User: A phenylalanine on the helical face of a bacterial HEAT repeat protein looks like the natural centre of a binding site. What makes a small binder suit the surface around it? Here are the sequences.
Target, a HEAT repeat domain-containing protein: MIRYFCPSCWAEVSKTEKICPYCKESIEKWDEKSFVEKLISSLTHSERSIVYRACYILGERREKTAVELLIHLLNSTNDHFLKEEIVEALGKIGDERALPVLINELLNNPSFLVRGKAATALENFKGSKEVIEALKRAMGDCSRYVKESALKSLDKLRSR
Starting binder, a 66-residue minibinder: SIREELEKILKKGDFKEPVLKFVEKYKDKFSSQSISLVKEYLDNFGGKRSKSRAEKLIQILFGDKD

Predicted starting complex, target first:
């Protein structure tokens, strides 16, 4: 099923919408190149919800061209829920450039929500010594959510 | 149970103020971090009824526990 998103606010819309019911902007002709470029540029948008939606869509599309900007945004934001979105997107993209920052978020982020998402994200990478060791250390986490996420990712990596 | 009380609150049309009262009522049952994350979430996303908001709030308050 093809999903359609408003290119101004990234809210999900129906194909037949001429005006976005959420942001009220007109919806112009769909162009795949313009769509991806607009997605990437939306990562620096001032409207928080637009940034969240852009992260989600970039992850679903596995857009490797967004990886460097997503890493930069992850390192510069104080928004724990945006960090969750970025970590999830980087996991779905699976580009090795994100591995150091995902391990750092897993081991050091003060939010158990971010640490748990980082543990889950690591299941999409090669089970290198670094990845396995980080997940094993995360099994000592004070958060049950993080421990369970780490165990699940370890089980997946070991079963391949 | 405390979780069941929250689940009833999350069925309201706008649950922001009821959730804030709930975390204050049970502040001894939750970590200061979990309470802070609930407040941050509601400030960022509001409290209009939605399945995804309800699931996130349950995760924040109960995801660290059995």

Reply: Everything said here about structure and binding comes from computation; none of it has been measured in a laboratory. The phenylalanine is the target's Phe81. In the starting model, Leu37, Glu40, Tyr41 and Phe45 on the binder's helix 3 touch it, as do Lys56 and Ile60 on helix 4. Around it lie the target's His80, Glu84, Arg48 and Tyr52. Further along, Phe112, Leu113 and the stretch from Ser143 to Lys147 meet the end of helix 4 and the loop after it.

User: Trial 1 is leucine 37 to isoleucine, on helix 3. Does predicted binding survive the change intact?

Reply: No, it is predicted to weaken. Leu37 lies against the target's His80 and Phe81, whereas Ile37 has no reliably modelled position. The two side chains are equally greasy and similar in size, so the contacts don't explain the loss. Leucine stays.

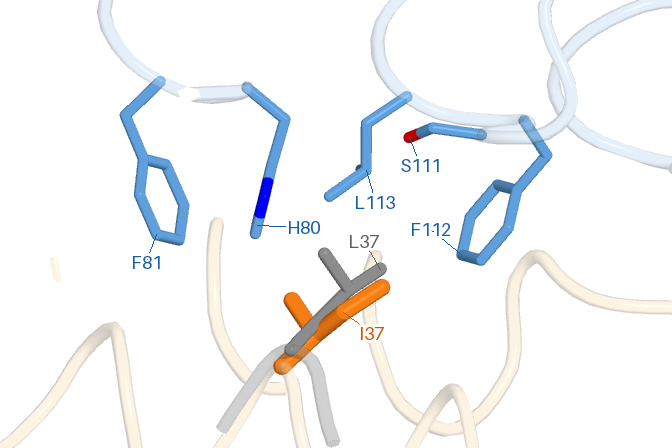
Leucine 37 to isoleucine beside the target's His80, Phe81 and Leu113, with the old side chain gray, the new one orange and the target's residues blue. Each close-up shows one of several predicted models, with close polar atoms joined by dashes; only those that persist from model to model count as bonds in the text.

User: Trial 2 pairs asparagine 44 to aspartate with phenylalanine 45 to tyrosine, both on helix 3. Will the target be bound less tightly?

Reply: Yes, much less tightly, by prediction. Asn44 hydrogen-bonds to the target's Arg48 and rests against it, while Phe45 nestles against Tyr52 and Phe81. Neither replacement settles into a trustworthy pose. Tyrosine's added hydroxyl may suit that greasy contact poorly, but the pair can't be separated. The working design is unchanged.

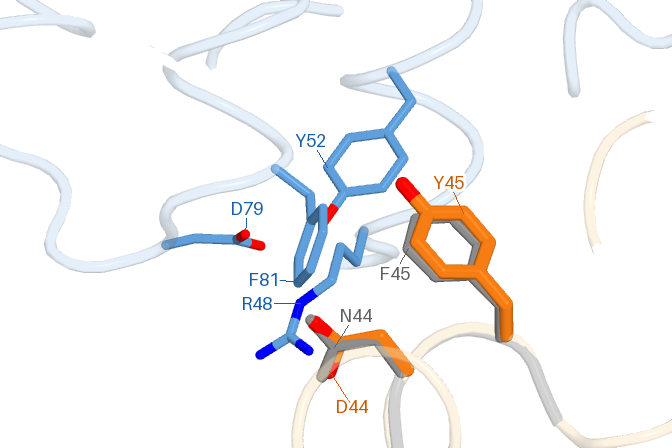
Asparagine 44 to aspartate and phenylalanine 45 to tyrosine near the target's Arg48, Tyr52, Asp79 and Phe81, with the variant laid onto the earlier design's pose.

User: In trial 3, glutamine 33 becomes lysine and tyrosine 41 becomes leucine, again on helix 3. Does that help or hurt?

Reply: It hurts, and the predicted drop is large. Gln33's side chain hydrogen-bonds to the backbone of the target's Pro110, and Tyr41 lies against Phe81. Neither new side chain is placed with confidence. Losing the aromatic ring beside Phe81 may be part of the cost, though the trial doesn't isolate it. Both changes are dropped.

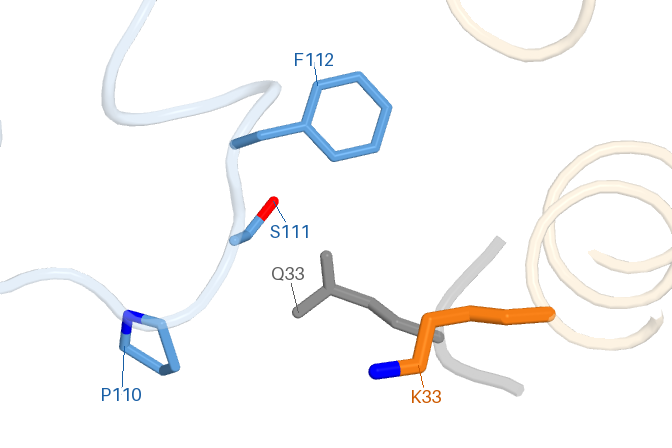
Glutamine 33 to lysine near the target's Pro110, Ser111 and Phe112.

User: Trial 4 is lysine 56 to arginine, on helix 4. Can this variant out-bind the working design?

Reply: No, the prediction is roughly a tie. Lys56 forms a salt bridge with the target's Glu84 and leans on Phe81, and Arg56 does both as well. The likely reason is simple: the positive charge is kept. With no gain, lysine remains.

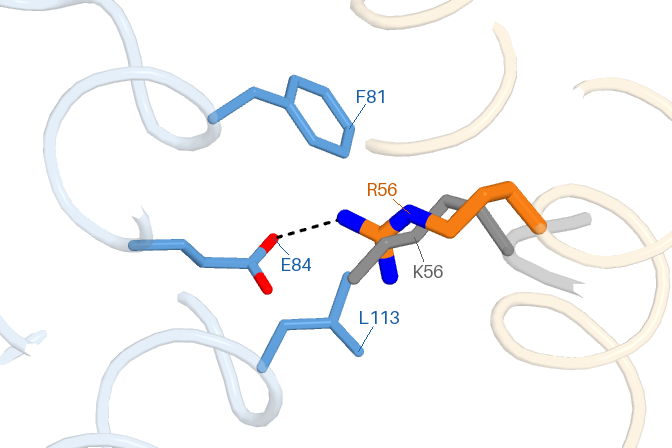
Lysine 56 to arginine near the target's Phe81, Glu84 and Leu113.

User: Trial 5 goes back to two helix 3 positions, with tyrosine 41 to tryptophan and asparagine 44 to isoleucine. Is the pair tolerated without loss of affinity?

Reply: Yes, with predicted affinity about unchanged. Trp41 still covers the target's Phe81. Ile44 gives up the hydrogen bond to Arg48 and sits against Tyr52 instead. Nearby, Glu40 gains a salt bridge with Arg48 but loses its hydrogen bond to the backbone of His80, and Gln33 loses the one to Pro110. These gains and losses may roughly cancel. Neither change is carried forward.

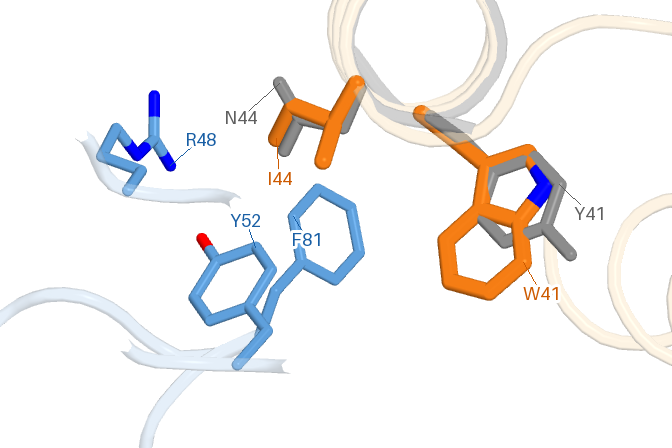
Tyrosine 41 to tryptophan and asparagine 44 to isoleucine near the target's Arg48, Tyr52 and Phe81, with the old binder laid onto the new pose.

User: Trial 6 is glutamine 59 to leucine, on helix 4. Does predicted binding survive intact?

Reply: Yes, and it is predicted to improve. Gln59 touches only the target's Leu113, while Leu59 reaches both Leu113 and Tyr145. A greasy side chain probably suits these neighbors better than a polar one. Close by, Gly63's backbone now hydrogen-bonds to Ser143 and to Tyr145's backbone, and Asp66 gains a salt bridge with Lys147. Glu40 loses its hydrogen bonds to His80, evidently a bearable cost. Leu59 joins the working design.

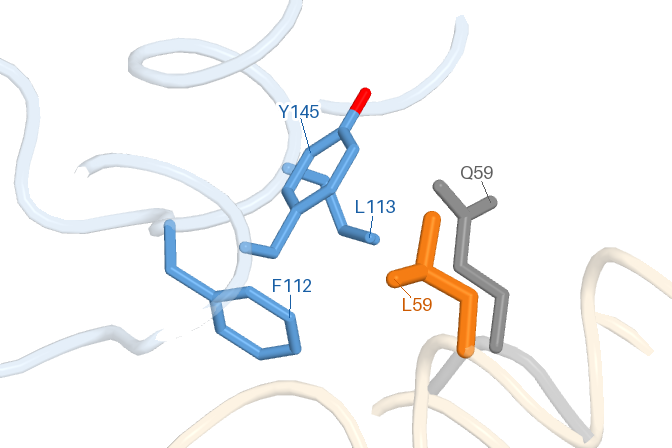
Glutamine 59 to leucine near the target's Phe112, Leu113 and Tyr145.

User: Trial 7 enlarges two side chains: phenylalanine 45 to tryptophan on helix 3, and the new leucine 59 to phenylalanine on helix 4. Will the target be bound less tightly?

Reply: Yes, far less tightly in the prediction. Phe45 had been held against the target's Tyr52 and Phe81, and Leu59 against Leu113 and Tyr145. Neither larger ring finds a dependable position. Too much bulk is a plausible reason, but which ring matters more is unknown. Phe45 and Leu59 are kept.

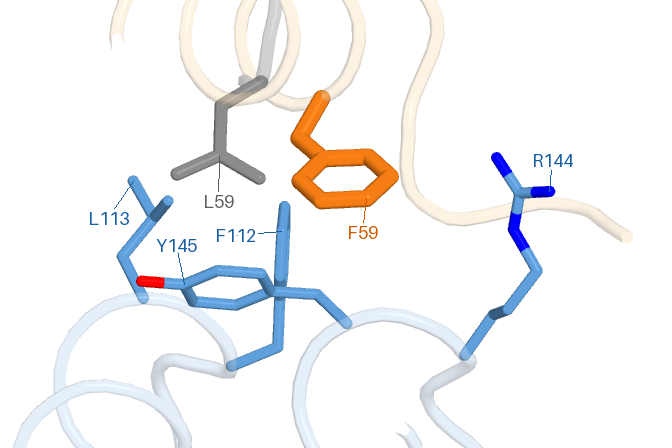
Leucine 59 to phenylalanine near the target's Phe112, Leu113, Arg144 and Tyr145.

User: Trial 8 is isoleucine 60 to valine, on helix 4. Does it help or hurt?

Reply: It hurts, by a plain margin in the prediction. Ile60 touches both Phe81 and Leu113 on the target, and Val60 keeps only Leu113. Valine is one carbon smaller, which probably leaves the greasy contact less well filled. Isoleucine stays.

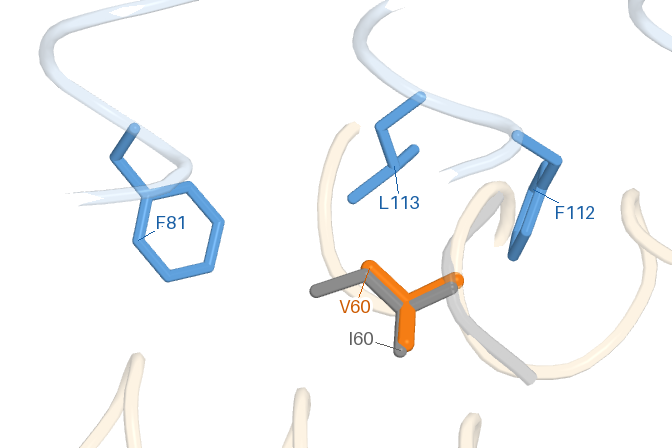
Isoleucine 60 to valine near the target's Phe81, Phe112 and Leu113.

User: Trial 9 is lysine 56 to glycine, on helix 4. Can this variant out-bind the working design?

Reply: No, it falls far short by prediction. Lys56 pairs with the target's Glu84 through a salt bridge. Glycine has no side chain to replace it, and the model is unsure of the local arrangement. The missing charge is the likely reason. Lysine is retained.

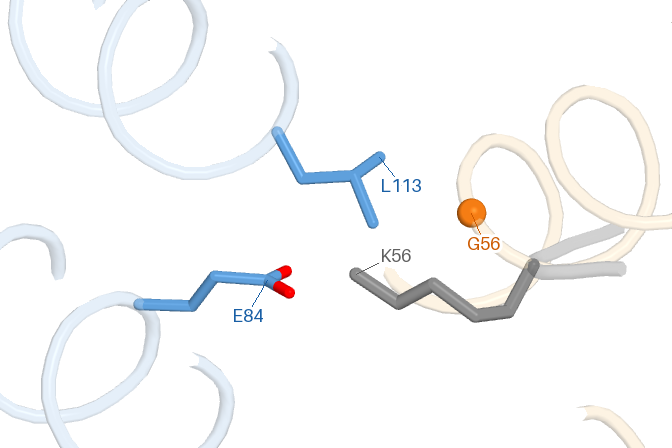
Lysine 56 to glycine near the target's Glu84 and Leu113.

User: Trial 10 combines phenylalanine 45 to arginine, on helix 3, with glycine 63 to methionine, at the end of helix 4. Is that tolerated without loss of affinity?

Reply: No, affinity is predicted to be lost. Phe45 covers the target's Tyr52 and Phe81, but Arg45 makes no lasting contact. Met63 keeps its backbone hydrogen bond to Ser143 and adds side-chain contact with Arg144 and Tyr145, while losing the backbone pairing with Tyr145. Asn44's hydrogen bond to Arg48 also goes. Swapping an aromatic ring for a charged chain may well be costly at 45, but the two effects aren't separated. Neither change is adopted.

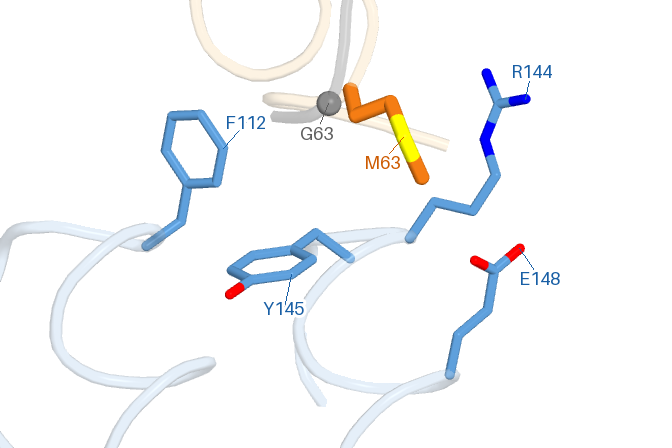
Glycine 63 to methionine near the target's Phe112, Arg144, Tyr145 and Glu148.

User: Trial 11 is tyrosine 41 to lysine, on helix 3. Does predicted binding survive intact?

Reply: No, it weakens greatly in the prediction. Tyr41 rests on the target's Phe81, and Lys41 has no well-defined place there. This time the change stands alone, so the loss belongs to position 41. A charged, non-aromatic chain is probably a poor partner for Phe81. Tyrosine stays.

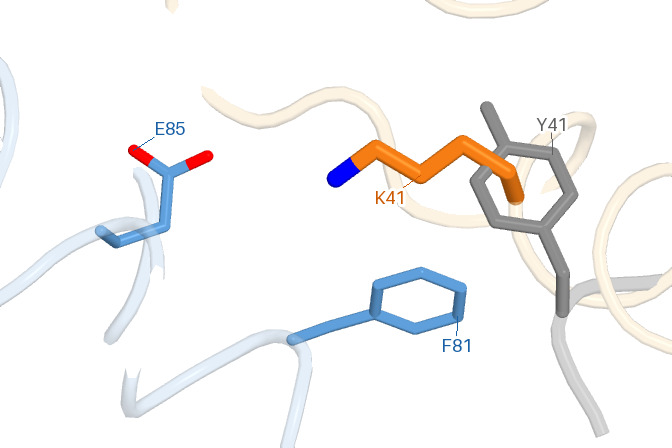
Tyrosine 41 to lysine near the target's Phe81 and Glu85.

User: Trial 12 is aspartate 64 to tryptophan, in the loop after helix 4. Will the target be bound less tightly?

Reply: Yes, less tightly, according to the model. Asp64 sits against the target's Phe112, whereas Trp64 only grazes Cys142 and Ser143. Asp66's salt bridge with Lys147 disappears too. The loop may favor a polar side chain here over a large greasy one. Aspartate is kept.

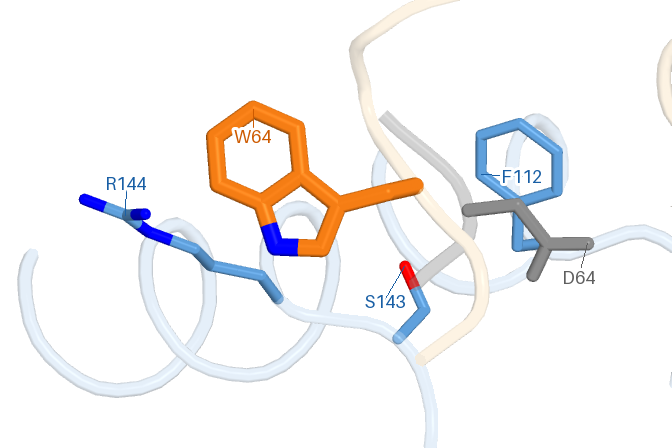
Aspartate 64 to tryptophan near the target's Phe112, Ser143 and Arg144.

User: Trial 13 takes glutamine 33 to serine, on helix 3, and phenylalanine 62 to leucine, on helix 4. Does the pair help or hurt?

Reply: It hurts, with a large predicted loss. In the working design, Gln33 makes only light contact with the target's Pro110 and Phe112, and Phe62 hydrogen-bonds to Arg144 through its backbone. Neither new residue is confidently placed. Serine may be too short to replace glutamine, but the contacts don't account for so large a drop, or say which change causes it. Both are set aside.

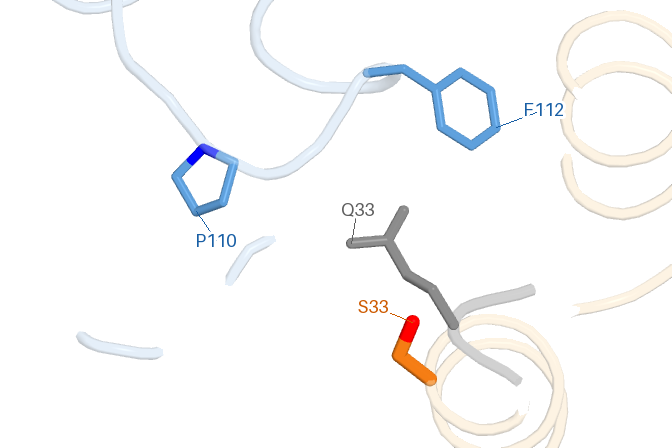
Glutamine 33 to serine near the target's Pro110 and Phe112, with the variant laid onto the earlier design's pose.

User: Trial 14 returns to the loop with aspartate 64 to valine. Can this variant out-bind the working design?

Reply: No, it is predicted to fall short. Val64 touches the target's Phe112 just as Asp64 does, so the listed contact doesn't explain the loss. One possible reason is that valine gives up aspartate's polar, charged group. Aspartate remains.

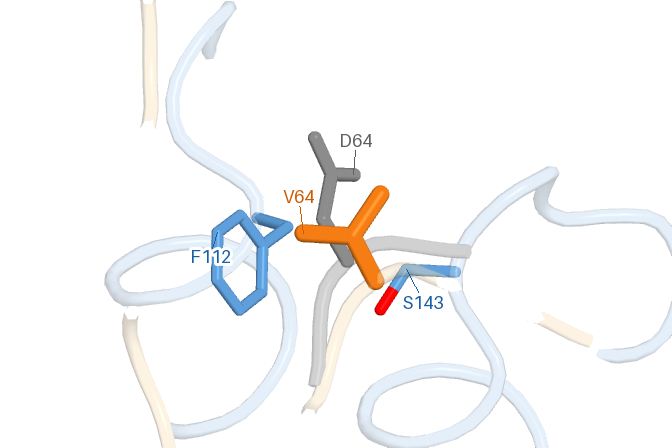
Aspartate 64 to valine near the target's Phe112 and Ser143.

User: Trial 15 is lysine 56 to aspartate, on helix 4. Is it tolerated without loss of affinity?

Reply: No, much affinity is lost in the prediction. Lys56's salt bridge with the target's Glu84 vanishes, and Asp56 has no reliable pose. The change puts a negative charge where a positive one had faced Glu84, so repulsion is a likely reason. Lysine stays.

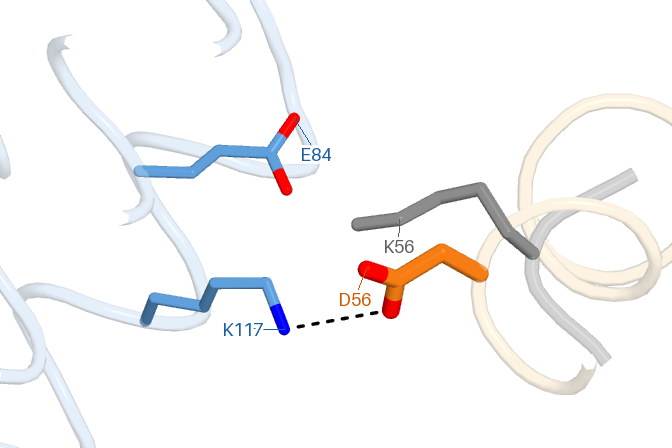
Lysine 56 to aspartate near the target's Glu84 and Lys117.

User: Trial 16 combines leucine 37 to isoleucine with asparagine 44 to arginine, both on helix 3. Does predicted binding survive intact?

Reply: Yes, and it is predicted to improve. Leu37 had been making only light contact, whereas Ile37 sits firmly against the target's His80, Phe81 and Leu113. Asn44's hydrogen bond to Arg48 is replaced by Arg44's salt bridge with Asp79, hydrogen bond to Tyr52 and contact with Phe81. The new salt bridge may outweigh having a like charge near Arg48. Isoleucine 37 alone did worse earlier, before Leu59 was in place, so the credit can't be assigned to either change. Both enter the working design.

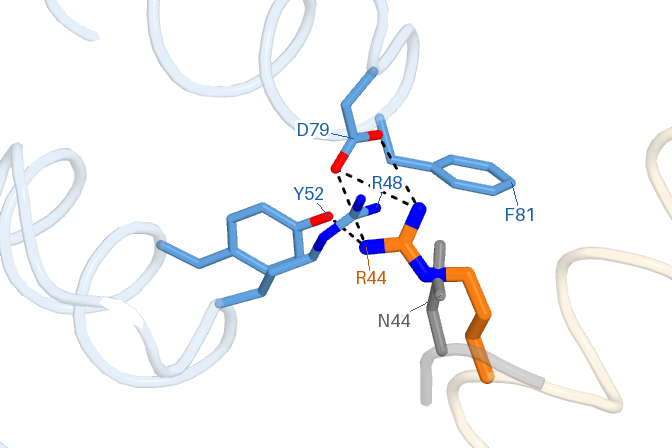
Asparagine 44 to arginine near the target's Arg48, Tyr52, Asp79 and Phe81.

User: Trial 17 places two more arginines on helix 3, with glutamine 33 to arginine and glutamate 40 to arginine. Will the target be bound less tightly?

Reply: Yes, less tightly, by prediction. Arg33 does hydrogen-bond to the backbone of the target's Pro110. But Glu40 had hydrogen-bonded to His80 and rested on Phe81, and Arg40 merely brushes Phe81. Ile37 also loses His80 and Leu113. Those losses may outweigh the gain at 33, though the changes weren't split. Gln33 and Glu40 are kept.

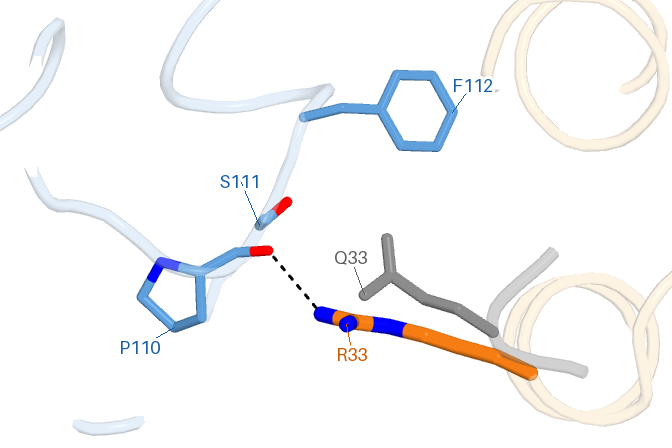
Glutamine 33 to arginine near the target's Pro110, Ser111 and Phe112.

User: Trial 18 is valine 38 to alanine, on helix 3, with leucine 59 to isoleucine, on helix 4. Does it help or hurt?

Reply: It helps, by a plain predicted margin. Position 38 has no lasting contact with the target before or after. Ile59 keeps Tyr145 but loses Leu113, so the contacts don't explain the gain, and neither change can claim it. Both are carried forward.

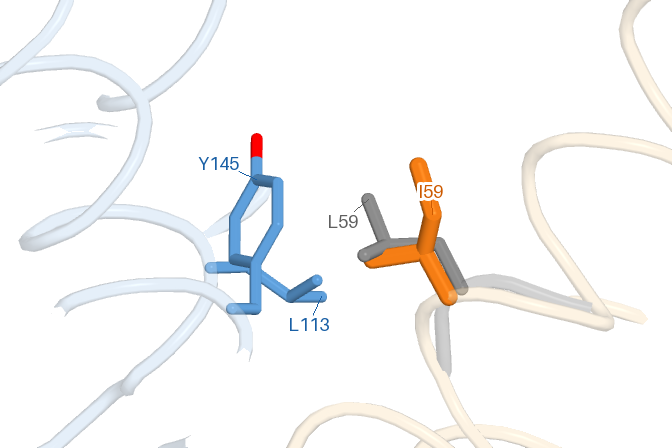
Leucine 59 to isoleucine near the target's Leu113 and Tyr145.

User: Trial 19 changes glycine 63 to leucine, at the end of helix 4, and aspartate 64 to glutamine, in the loop. Can this variant out-bind the working design?

Reply: No, it comes out about level in the prediction. Leu63 keeps backbone hydrogen bonds to the target's Ser143 and Tyr145 and adds side-chain contact with Arg144 and Tyr145. Gln64 still touches Phe112 and gains a backbone hydrogen bond to Ser143. Against that, Gln33 loses its contacts with Phe112, and Ile37 loses His80, which may offset the gains. Neither change is adopted.

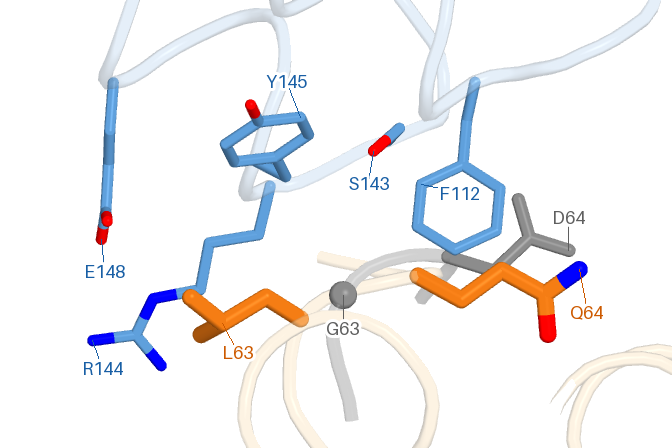
Glycine 63 to leucine and aspartate 64 to glutamine near the target's Phe112, Ser143, Arg144, Tyr145 and Glu148.

User: Which design is best overall, then?

Reply: The one from trial 18, predicted to bind far better than the start. It carries isoleucine 37, alanine 38, arginine 44 and isoleucine 59.
Final design: SIREELEKILKKGDFKEPVLKFVEKYKDKFSSQSISIAKEYLDRFGGKRSKSRAEKLIIILFGDKD

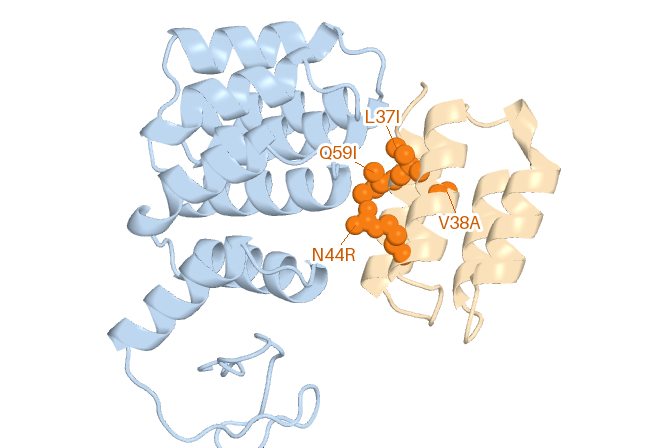
The whole final complex, with the target pale blue, the binder pale orange and the side chains that differ from the start shown as orange spheres.

User: What does this target want from a binder?

Reply: The predictions favor a greasy, partly aromatic core around the target's Phe81, with well-matched charges at its edge. The clearest lesson is at 56, which needs a positive charge facing Glu84: arginine matches lysine, while glycine and aspartate fail badly. At 41, keep an aromatic ring against Phe81. Lysine alone is very costly there, while tryptophan holds level alongside another change. Phenylalanine looks best at 45, since tyrosine, tryptophan and arginine all lose, though always in pairs.

Position 60 prefers isoleucine to the smaller valine. Position 59, near Leu113 and Tyr145, wants a mid-sized greasy chain: leucine beats glutamine on its own, and isoleucine does well paired with alanine 38. Phenylalanine there belongs to a losing pair.

Arginine at 44, reaching Asp79 and Tyr52, is favored together with isoleucine 37, but their shares are unknown. Glutamine 33 and glutamate 40 are best left alone, with the caution that their replacements were only tried in pairs. At 64, avoid greasy side chains such as tryptophan and valine; aspartate is the safe choice, and glutamine is tolerated alongside leucine 63.